A protein surface that mixes acidic side chains, small hydroxyl groups, exposed leucines and a stretch of loop poses an awkward chemical problem. Its polar groups are already well served by water, so a binder must replace the hydrogen bonds it displaces while fitting against the nonpolar patches between them. The target here was such a surface on the DNA starvation/stationary phase protection protein from Alphaproteobacteria. Every structure and outcome described below was predicted by computation, and binding was never measured.

Target sequence: MTKATVESLKVGFSNTYALYLKTQNYHWNVKGPDFAQLHVFLEGQYQELAETVDDLAERIVTLGGKAPGSFREFQSLMTTNEAPEGSLSALEMIEDLLLSYATTISSLRDVLPHCSENTDAGTEDLISSVIGALEKKAWMLRAHLKQ

Starting design, a minibinder of 77 residues: DEEMIERYIRMYIKTVGDLIANSEQLEKDVKAFKGSKGKSEEEYEAARKAAVRSALLVKRDLDLIAVILQLLADVLQ

A model of the two together, with the target as the first chain:
Amino acid sequence: MTKATVESLKVGFSNTYALYLKTQNYHWNVKGPDFAQLHVFLEGQYQELAETVDDLAERIVTLGGKAPGSFREFQSLMTTNEAPEGSLSALEMIEDLLLSYATTISSLRDVLPHCSENTDAGTEDLISSVIGALEKKAWMLRAHLKQ
Amino acid sequence: DEEMIERYIRMYIKTVGDLIANSEQLEKDVKAFKGSKGKSEEEYEAARKAAVRSALLVKRDLDLIAVILQLLADVLQ
Repeated sequence: MTKATVESLKVGFSNTYALYLKTQNYHWNVKGPDFAQLHVFLEGQYQELAETVDDLAERIVTLGGKAPGSFREFQSLMTTNEAPEGSLSALEMIEDLLLSYATTISSLRDVLPHCSENTDAGTEDLISSVIGALEKKAWMLRAHLKQ
Repeated sequence: DEEMIERYIRMYIKTVGDLIANSEQLEKDVKAFKGSKGKSEEEYEAARKAAVRSALLVKRDLDLIAVILQLLADVLQ
């Protein structure tokens, strides 16, 4: 049923939007010896996330739903944590982003069973592509963590 | 590394606390949903959505615990 697909997609979309804002926040606020690299890196990531947000929102509308478009709606739908109000080190920002990536990817994966049940190849194709791209971005973030 | 280890342990402990609290909230929301049978459609739907959201938050906490433990395992090696 398309209704279940739309409802689960709204959760994943809202998490993706929160992740976009968090990435943009850290692009603005990162400090330290890696500033130049991280500033550009995080900019590239949130620019790609903005495209993902648009694709997910338009898929919701294509399926006959209404894309959430207010902070109130995002807050009630999203399951990822927002950025804390205090200052974070660059490494703490990367760790916090990784938690948000995990939550976002999981919520998008939850859409896939509904796609299979309804033979919704269009949503399934989009979600699979989005998950792969998010996993790649998360890998690039993990590469910044010291071992 | 020692600072990362301490941070991951604190993150893990906090998330376990969240899991416990959200599990308690899930129990309450499921009971309210069961009790919403025979109420208005609006009240039934609100109770259903609240229970679904609580289940998703419990699932989120479990997913985060797994990620944090992997980060901890990686730094310990």

In the starting model, the binder's first helix set Arg7 and Tyr8 against target Glu95, and Met11 against target Leu99. On its second helix, Arg53 and Arg60 reached the backbone in and beside a target loop, while Lys59 and Asp63 met a target helix around Ser106. Each candidate carried one or more mutations in the binder and was compared with the running best, initially this design.

The first candidate, p.Arg53Val, ranked far lower. On the binder's second helix, Arg53 had rested against target Ser76 and hydrogen-bonded to the backbone of Gln75, Ser76 and Met78, where a target helix gives way to the loop. With valine, the binder could not be placed reliably. Helix ends expose carbonyl oxygens that suit a guanidinium group, and a short hydrocarbon side chain probably left them without a partner.

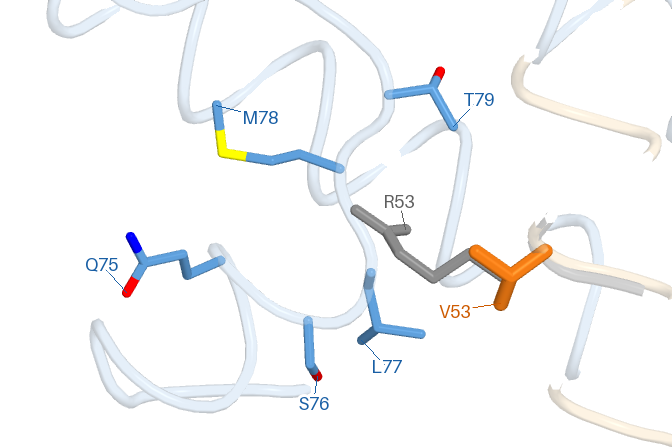
The site of p.Arg53Val beside target Gln75 to Thr79, with the old side chain in gray, the new one in orange and target residues in blue. Only one of the repeated predictions is pictured each time, with dashes for its possible hydrogen bonds; the text goes by what most predictions agree on, which may be fewer bonds.

With p.Arg7Gln, the design also became a much poorer predicted binder. Arg7, on the first helix, had lain against target Glu92 and formed a salt bridge with Glu95, and the variant had no dependable docking position. Glutamine can donate hydrogen bonds but is shorter and neutral, suggesting that this acidic patch called for charge, reach or both.

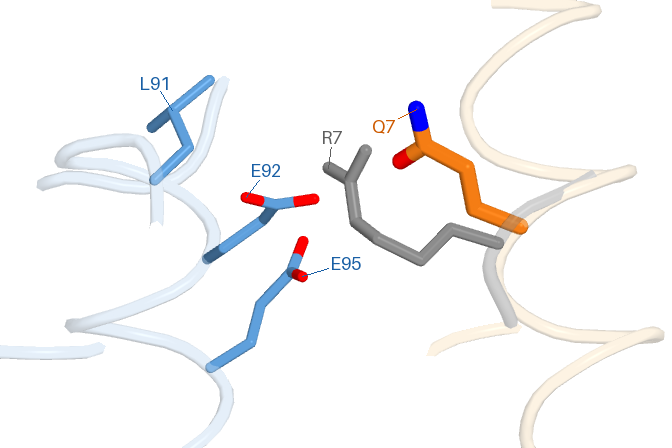
The p.Arg7Gln variant laid onto the earlier design's pose, near target Leu91, Glu92 and Glu95.

The combination p.Tyr8Asn/p.Met11Leu/p.Arg53Gln ranked far below the running best. It altered the tyrosine that touched and hydrogen-bonded to target Glu95, the methionine that covered target Leu99, and the arginine that held the target backbone. The resulting complex was too uncertain to interpret, and the loss could not be assigned to any one mutation.

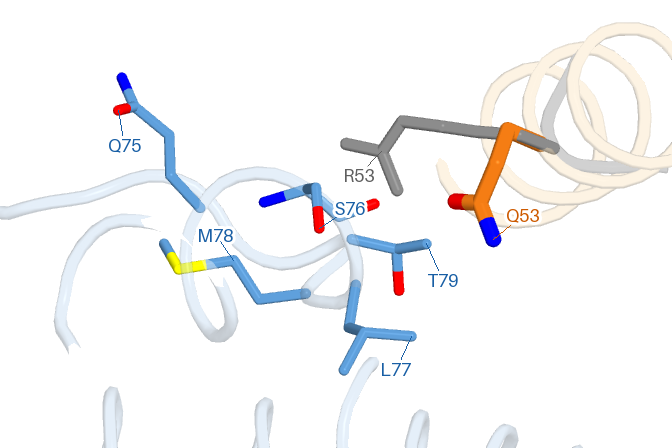
The p.Arg53Gln mutation near target Gln75 to Thr79, with the variant laid onto the earlier design's pose.

Candidate p.Lys59Gly was a far poorer predicted binder. Lys59, on the second helix, had supplied a hydrogen bond to target Ser106 and a salt bridge to Asp110, and without it the binder's placement was uncertain. Glycine both removes the charged group and tends to destabilize helices, so either effect could have contributed.

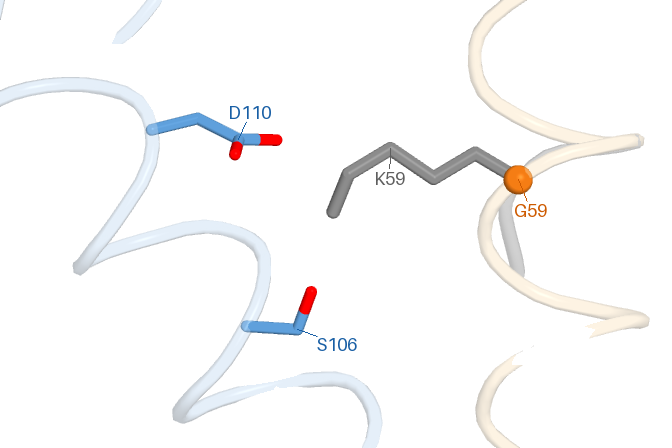
The p.Lys59Gly variant laid onto the earlier design's pose, opposite target Ser106 and Asp110.

At the same position, p.Lys59Leu ranked far lower too, and again yielded no trustworthy arrangement of the chains. Leucine favors helices but offers nothing polar to target Ser106 or Asp110. The simplest explanation for both results was therefore the loss of lysine's polar, charged tip.

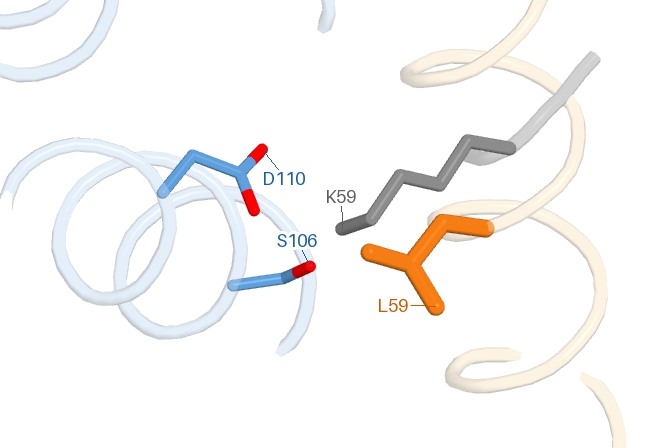
The site of p.Lys59Leu, with target Ser106 and Asp110.

The p.Leu64His candidate ranked higher and became the running best. Leu64, on the second helix, had simply rested on target Leu99. Histidine kept that contact and added hydrogen bonds to the Leu99 backbone and to target Thr103. Elsewhere, binder Ile68 settled against Leu99, while binder Arg7 drew away from target Glu92. An imidazole ring combines a flat face with polar nitrogens, which plausibly suited this boundary between nonpolar and polar surface.

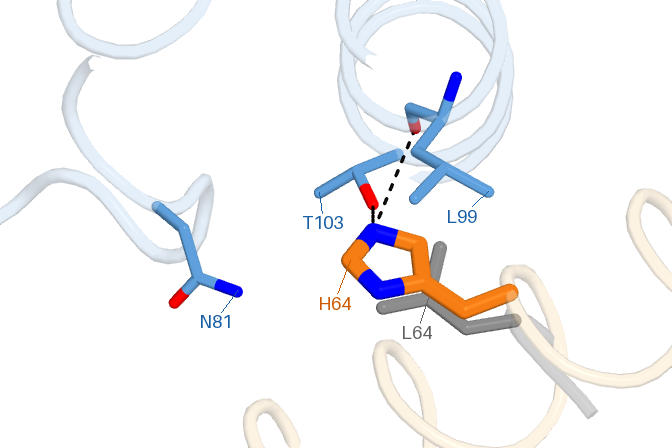
The site of p.Leu64His, with target Asn81, Leu99 and Thr103.

Next, p.Val52Trp gave a better predicted binder and was carried forward. Val52, also on the second helix, had made no consistent contact, whereas tryptophan lay across target Glu7, Ser8 and Val11. Binder Leu56 also came against target Thr79, although the Ile68 contact disappeared. The large indole apparently spanned a gap that valine could not, extending the interface onto the target's first helix.

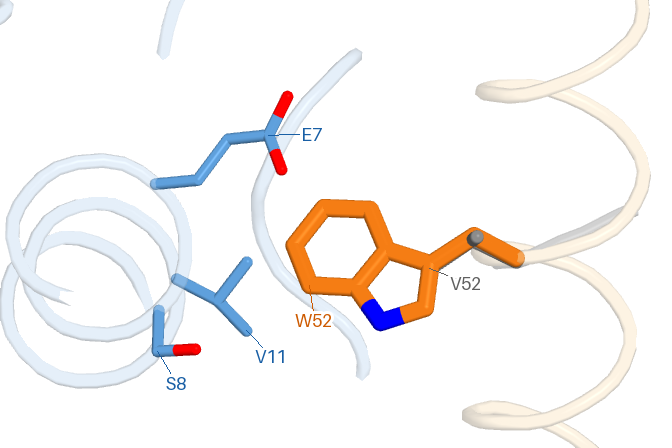
The site of p.Val52Trp, with target Glu7, Ser8 and Val11.

Candidate p.Arg53Leu/p.Leu57Tyr/p.Lys59Asn ranked lower. Arg53 had by then been hydrogen-bonding to the backbone of target Ser76, Leu77 and Met78, but leucine only grazed Ser76. Tyr57 rested on target Thr79 as its predecessor had, and Asn59 kept the hydrogen bond to target Ser106 but lost the salt bridge to Asp110. Binder Met4 and Asp63 gained contacts with target Leu91 and Ala102, respectively. These evidently did not make up for the lost polar interactions, though the mutations' separate effects were unresolved.

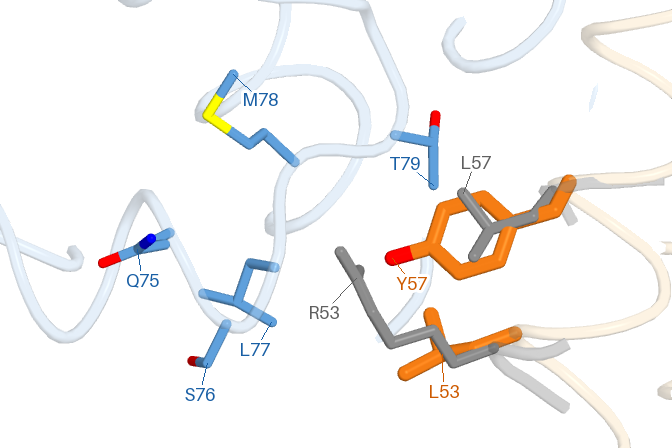
The p.Arg53Leu and p.Leu57Tyr mutations, with target Gln75 to Thr79.

Introducing p.Met4Arg raised the ranking and produced a new running best. Near the start of the first helix, Met4 had only brushed target Leu91. Arginine instead lay against Leu145, near the target's C terminus, and hydrogen-bonded to its backbone. The contacts of binder Arg7 with target Glu92 and binder Ile68 with target Leu99 also returned. A long side chain with a donor at its tip seemed able to use both the side chain and the backbone of Leu145.

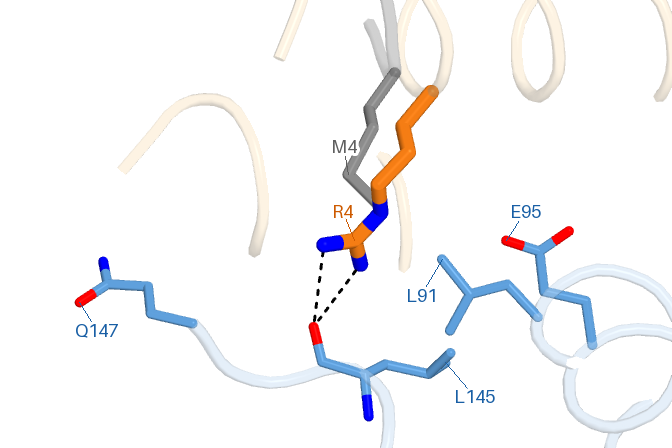
The site of p.Met4Arg, with target Leu91, Glu95, Leu145 and Gln147.

The p.Glu6Lys candidate ranked about level with the running best and was not kept. Although it reversed a charge on the first helix, neither side chain engaged the target consistently.

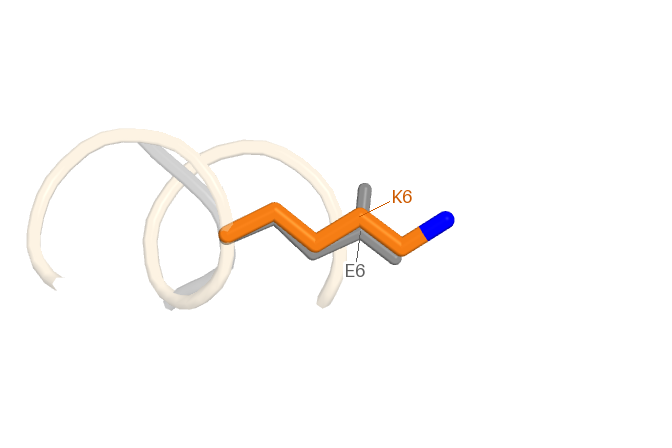
The site of p.Glu6Lys, with no target residue near enough to draw.

With p.Asn22Asp, the ranking was likewise essentially unchanged. The amide and the similarly sized carboxylate both sat on the first helix, clear of the target.

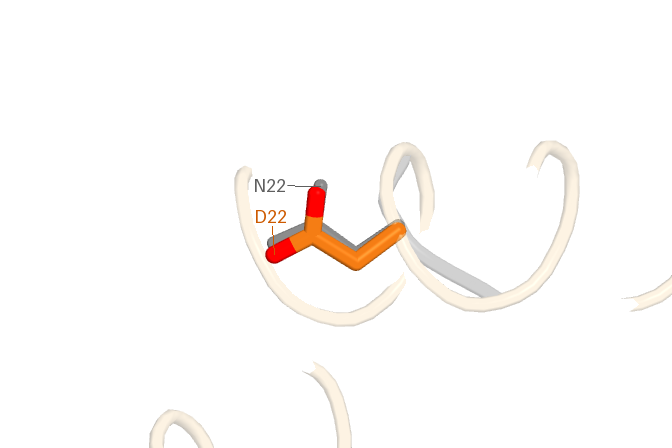
The site of p.Asn22Asp, where the target lies too far away to be shown.

The combination p.Tyr12Phe/p.Asn22Asp/p.Glu41Asp was neither a better nor a poorer predicted binder. It removed a hydroxyl and added a charge on the first helix and shortened an acidic side chain on the second, all at positions without lasting target contacts.

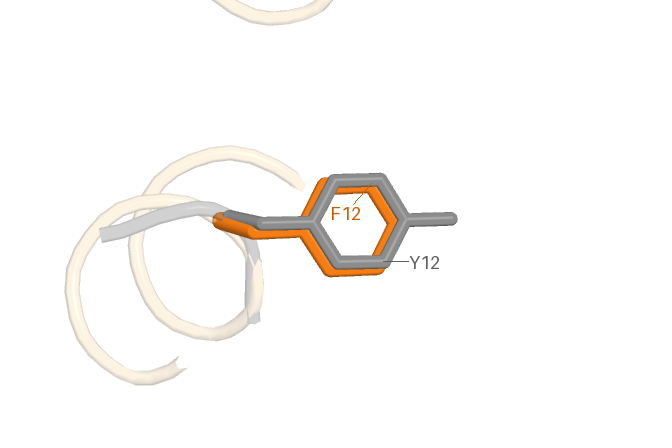
The p.Tyr12Phe mutation within this combination, with no target residue close enough to draw.

On its own, p.Glu41Asp ranked about the same as the running best. The charge was conserved, and neither residue had a steady partner on the target.

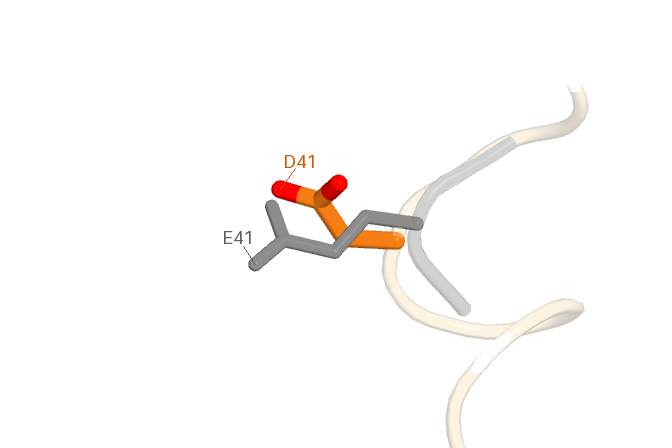
The site of p.Glu41Asp, with no target residue in drawing range.

Candidate p.Asp63Pro ranked far lower. Asp63, within the second helix, had hydrogen-bonded to target Ser106, whereas proline touched Ala102. Binder Lys59 also lost its hydrogen bond to Ser106, and binder Leu56 left target Thr79. Proline lacks the backbone NH that a helix needs, so it may have distorted the segment that carried much of the interface.

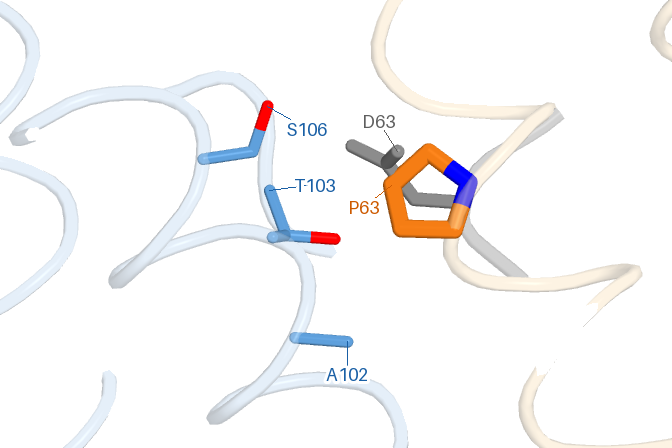
The site of p.Asp63Pro, with target Ala102, Thr103 and Ser106.

Taken alone, p.Tyr12Phe made no appreciable difference to the ranking. Neither ring was in regular contact with the target, so the hydroxyl had no evident interface role.

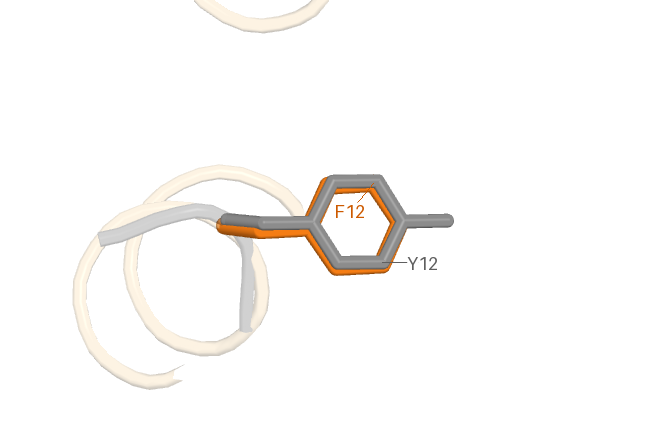
The site of p.Tyr12Phe, with no target residue nearby to show.

The combination p.Glu6Lys/p.Tyr12Phe/p.Glu41Asp ranked higher and became the running best. None of these positions held a steady target contact before or after, and each mutation had been neutral alone. The contacts did not explain the gain, which could be credited only to the set.

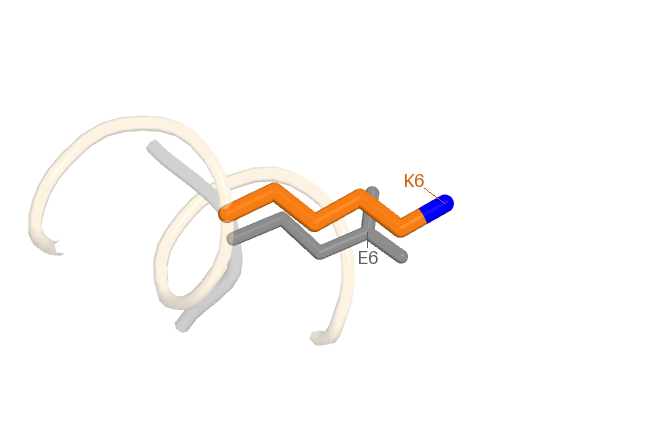
The p.Glu6Lys mutation within this combination, with no target residue close enough to appear.

Candidate p.Lys49Leu/p.His64Lys/p.Leu71Met, all on the second helix, ranked about equal and was not adopted. Leu49 skimmed target Glu7 just as lysine had. Lys64 stayed on target Leu99 but hydrogen-bonded to Asn81 in place of Thr103, while binder Arg60 lost its own bond to Asn81. Met71 sat more firmly on target Glu95 and Leu145 than leucine had, and binder Arg4 gained contact with target Leu91. Gains and losses may have cancelled.

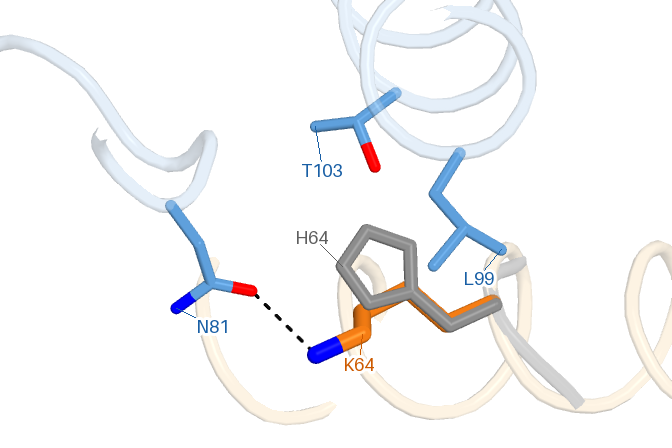
The p.His64Lys mutation, with target Asn81, Leu99 and Thr103.

The p.Asp63Thr candidate held about the same rank, and the running best stood. Like proline, threonine touched target Ala102, and the hydrogen bonds from binder positions 59 and 63 to target Ser106 were lost. Those bonds thus appeared dispensable here, which supported backbone distortion as the cause of proline's penalty.

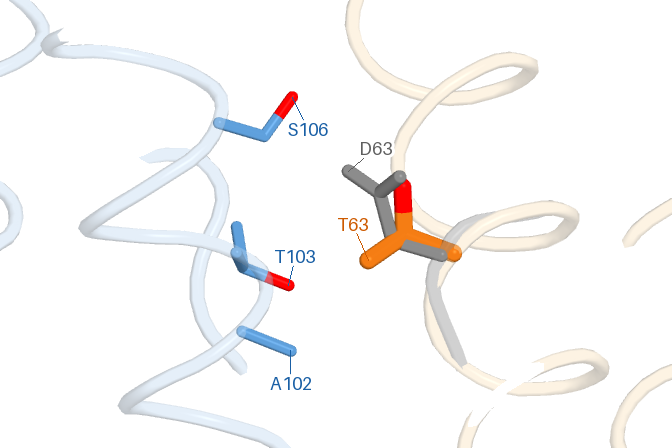
The site of p.Asp63Thr, with target Ala102, Thr103 and Ser106.

The best design overall carried p.Met4Arg/p.Glu6Lys/p.Tyr12Phe/p.Glu41Asp/p.Val52Trp/p.Leu64His. It was a far better predicted binder than the starting design, and its interface was modelled with confidence.

Final sequence: DEERIKRYIRMFIKTVGDLIANSEQLEKDVKAFKGSKGKSDEEYEAARKAAWRSALLVKRDLDHIAVILQLLADVLQ

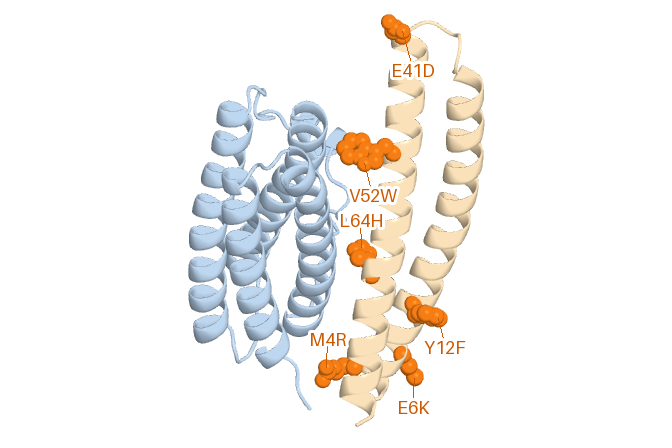
The whole final complex, with the target in pale blue, the binder in pale orange and side chains that differ from the start as orange spheres.

For this target, the predictions favored long, positively charged side chains at binder position 7 for target Glu95, at 53 for the backbone of target Ser76 to Met78, and at 59 for target Asp110. They also favored a large aromatic at 52 over target Glu7, Ser8 and Val11, and an arginine at 4 against target Leu145, although its backbone hydrogen bond was absent from the final model. At 64, the preference was for a residue that could both cover target Leu99 and form a hydrogen bond, as histidine did with Thr103.

Supporting contacts, not tested individually, came from binder Tyr8 at target Glu95, Leu56 and Leu57 at Thr79, Arg60 at Thr79, Asn81 and Thr103, and Val67 at Leu99. Binder Glu45 and Arg48 formed salt bridges with target Lys3 and Glu7, respectively, though each also lay near a like charge. Position 63 accepted aspartate or threonine, and the mutations away from the interface helped only in one combination. The predictions argued against short or uncharged replacements at binder positions 7, 53 and 59, and against proline within the contacting stretch of the second helix.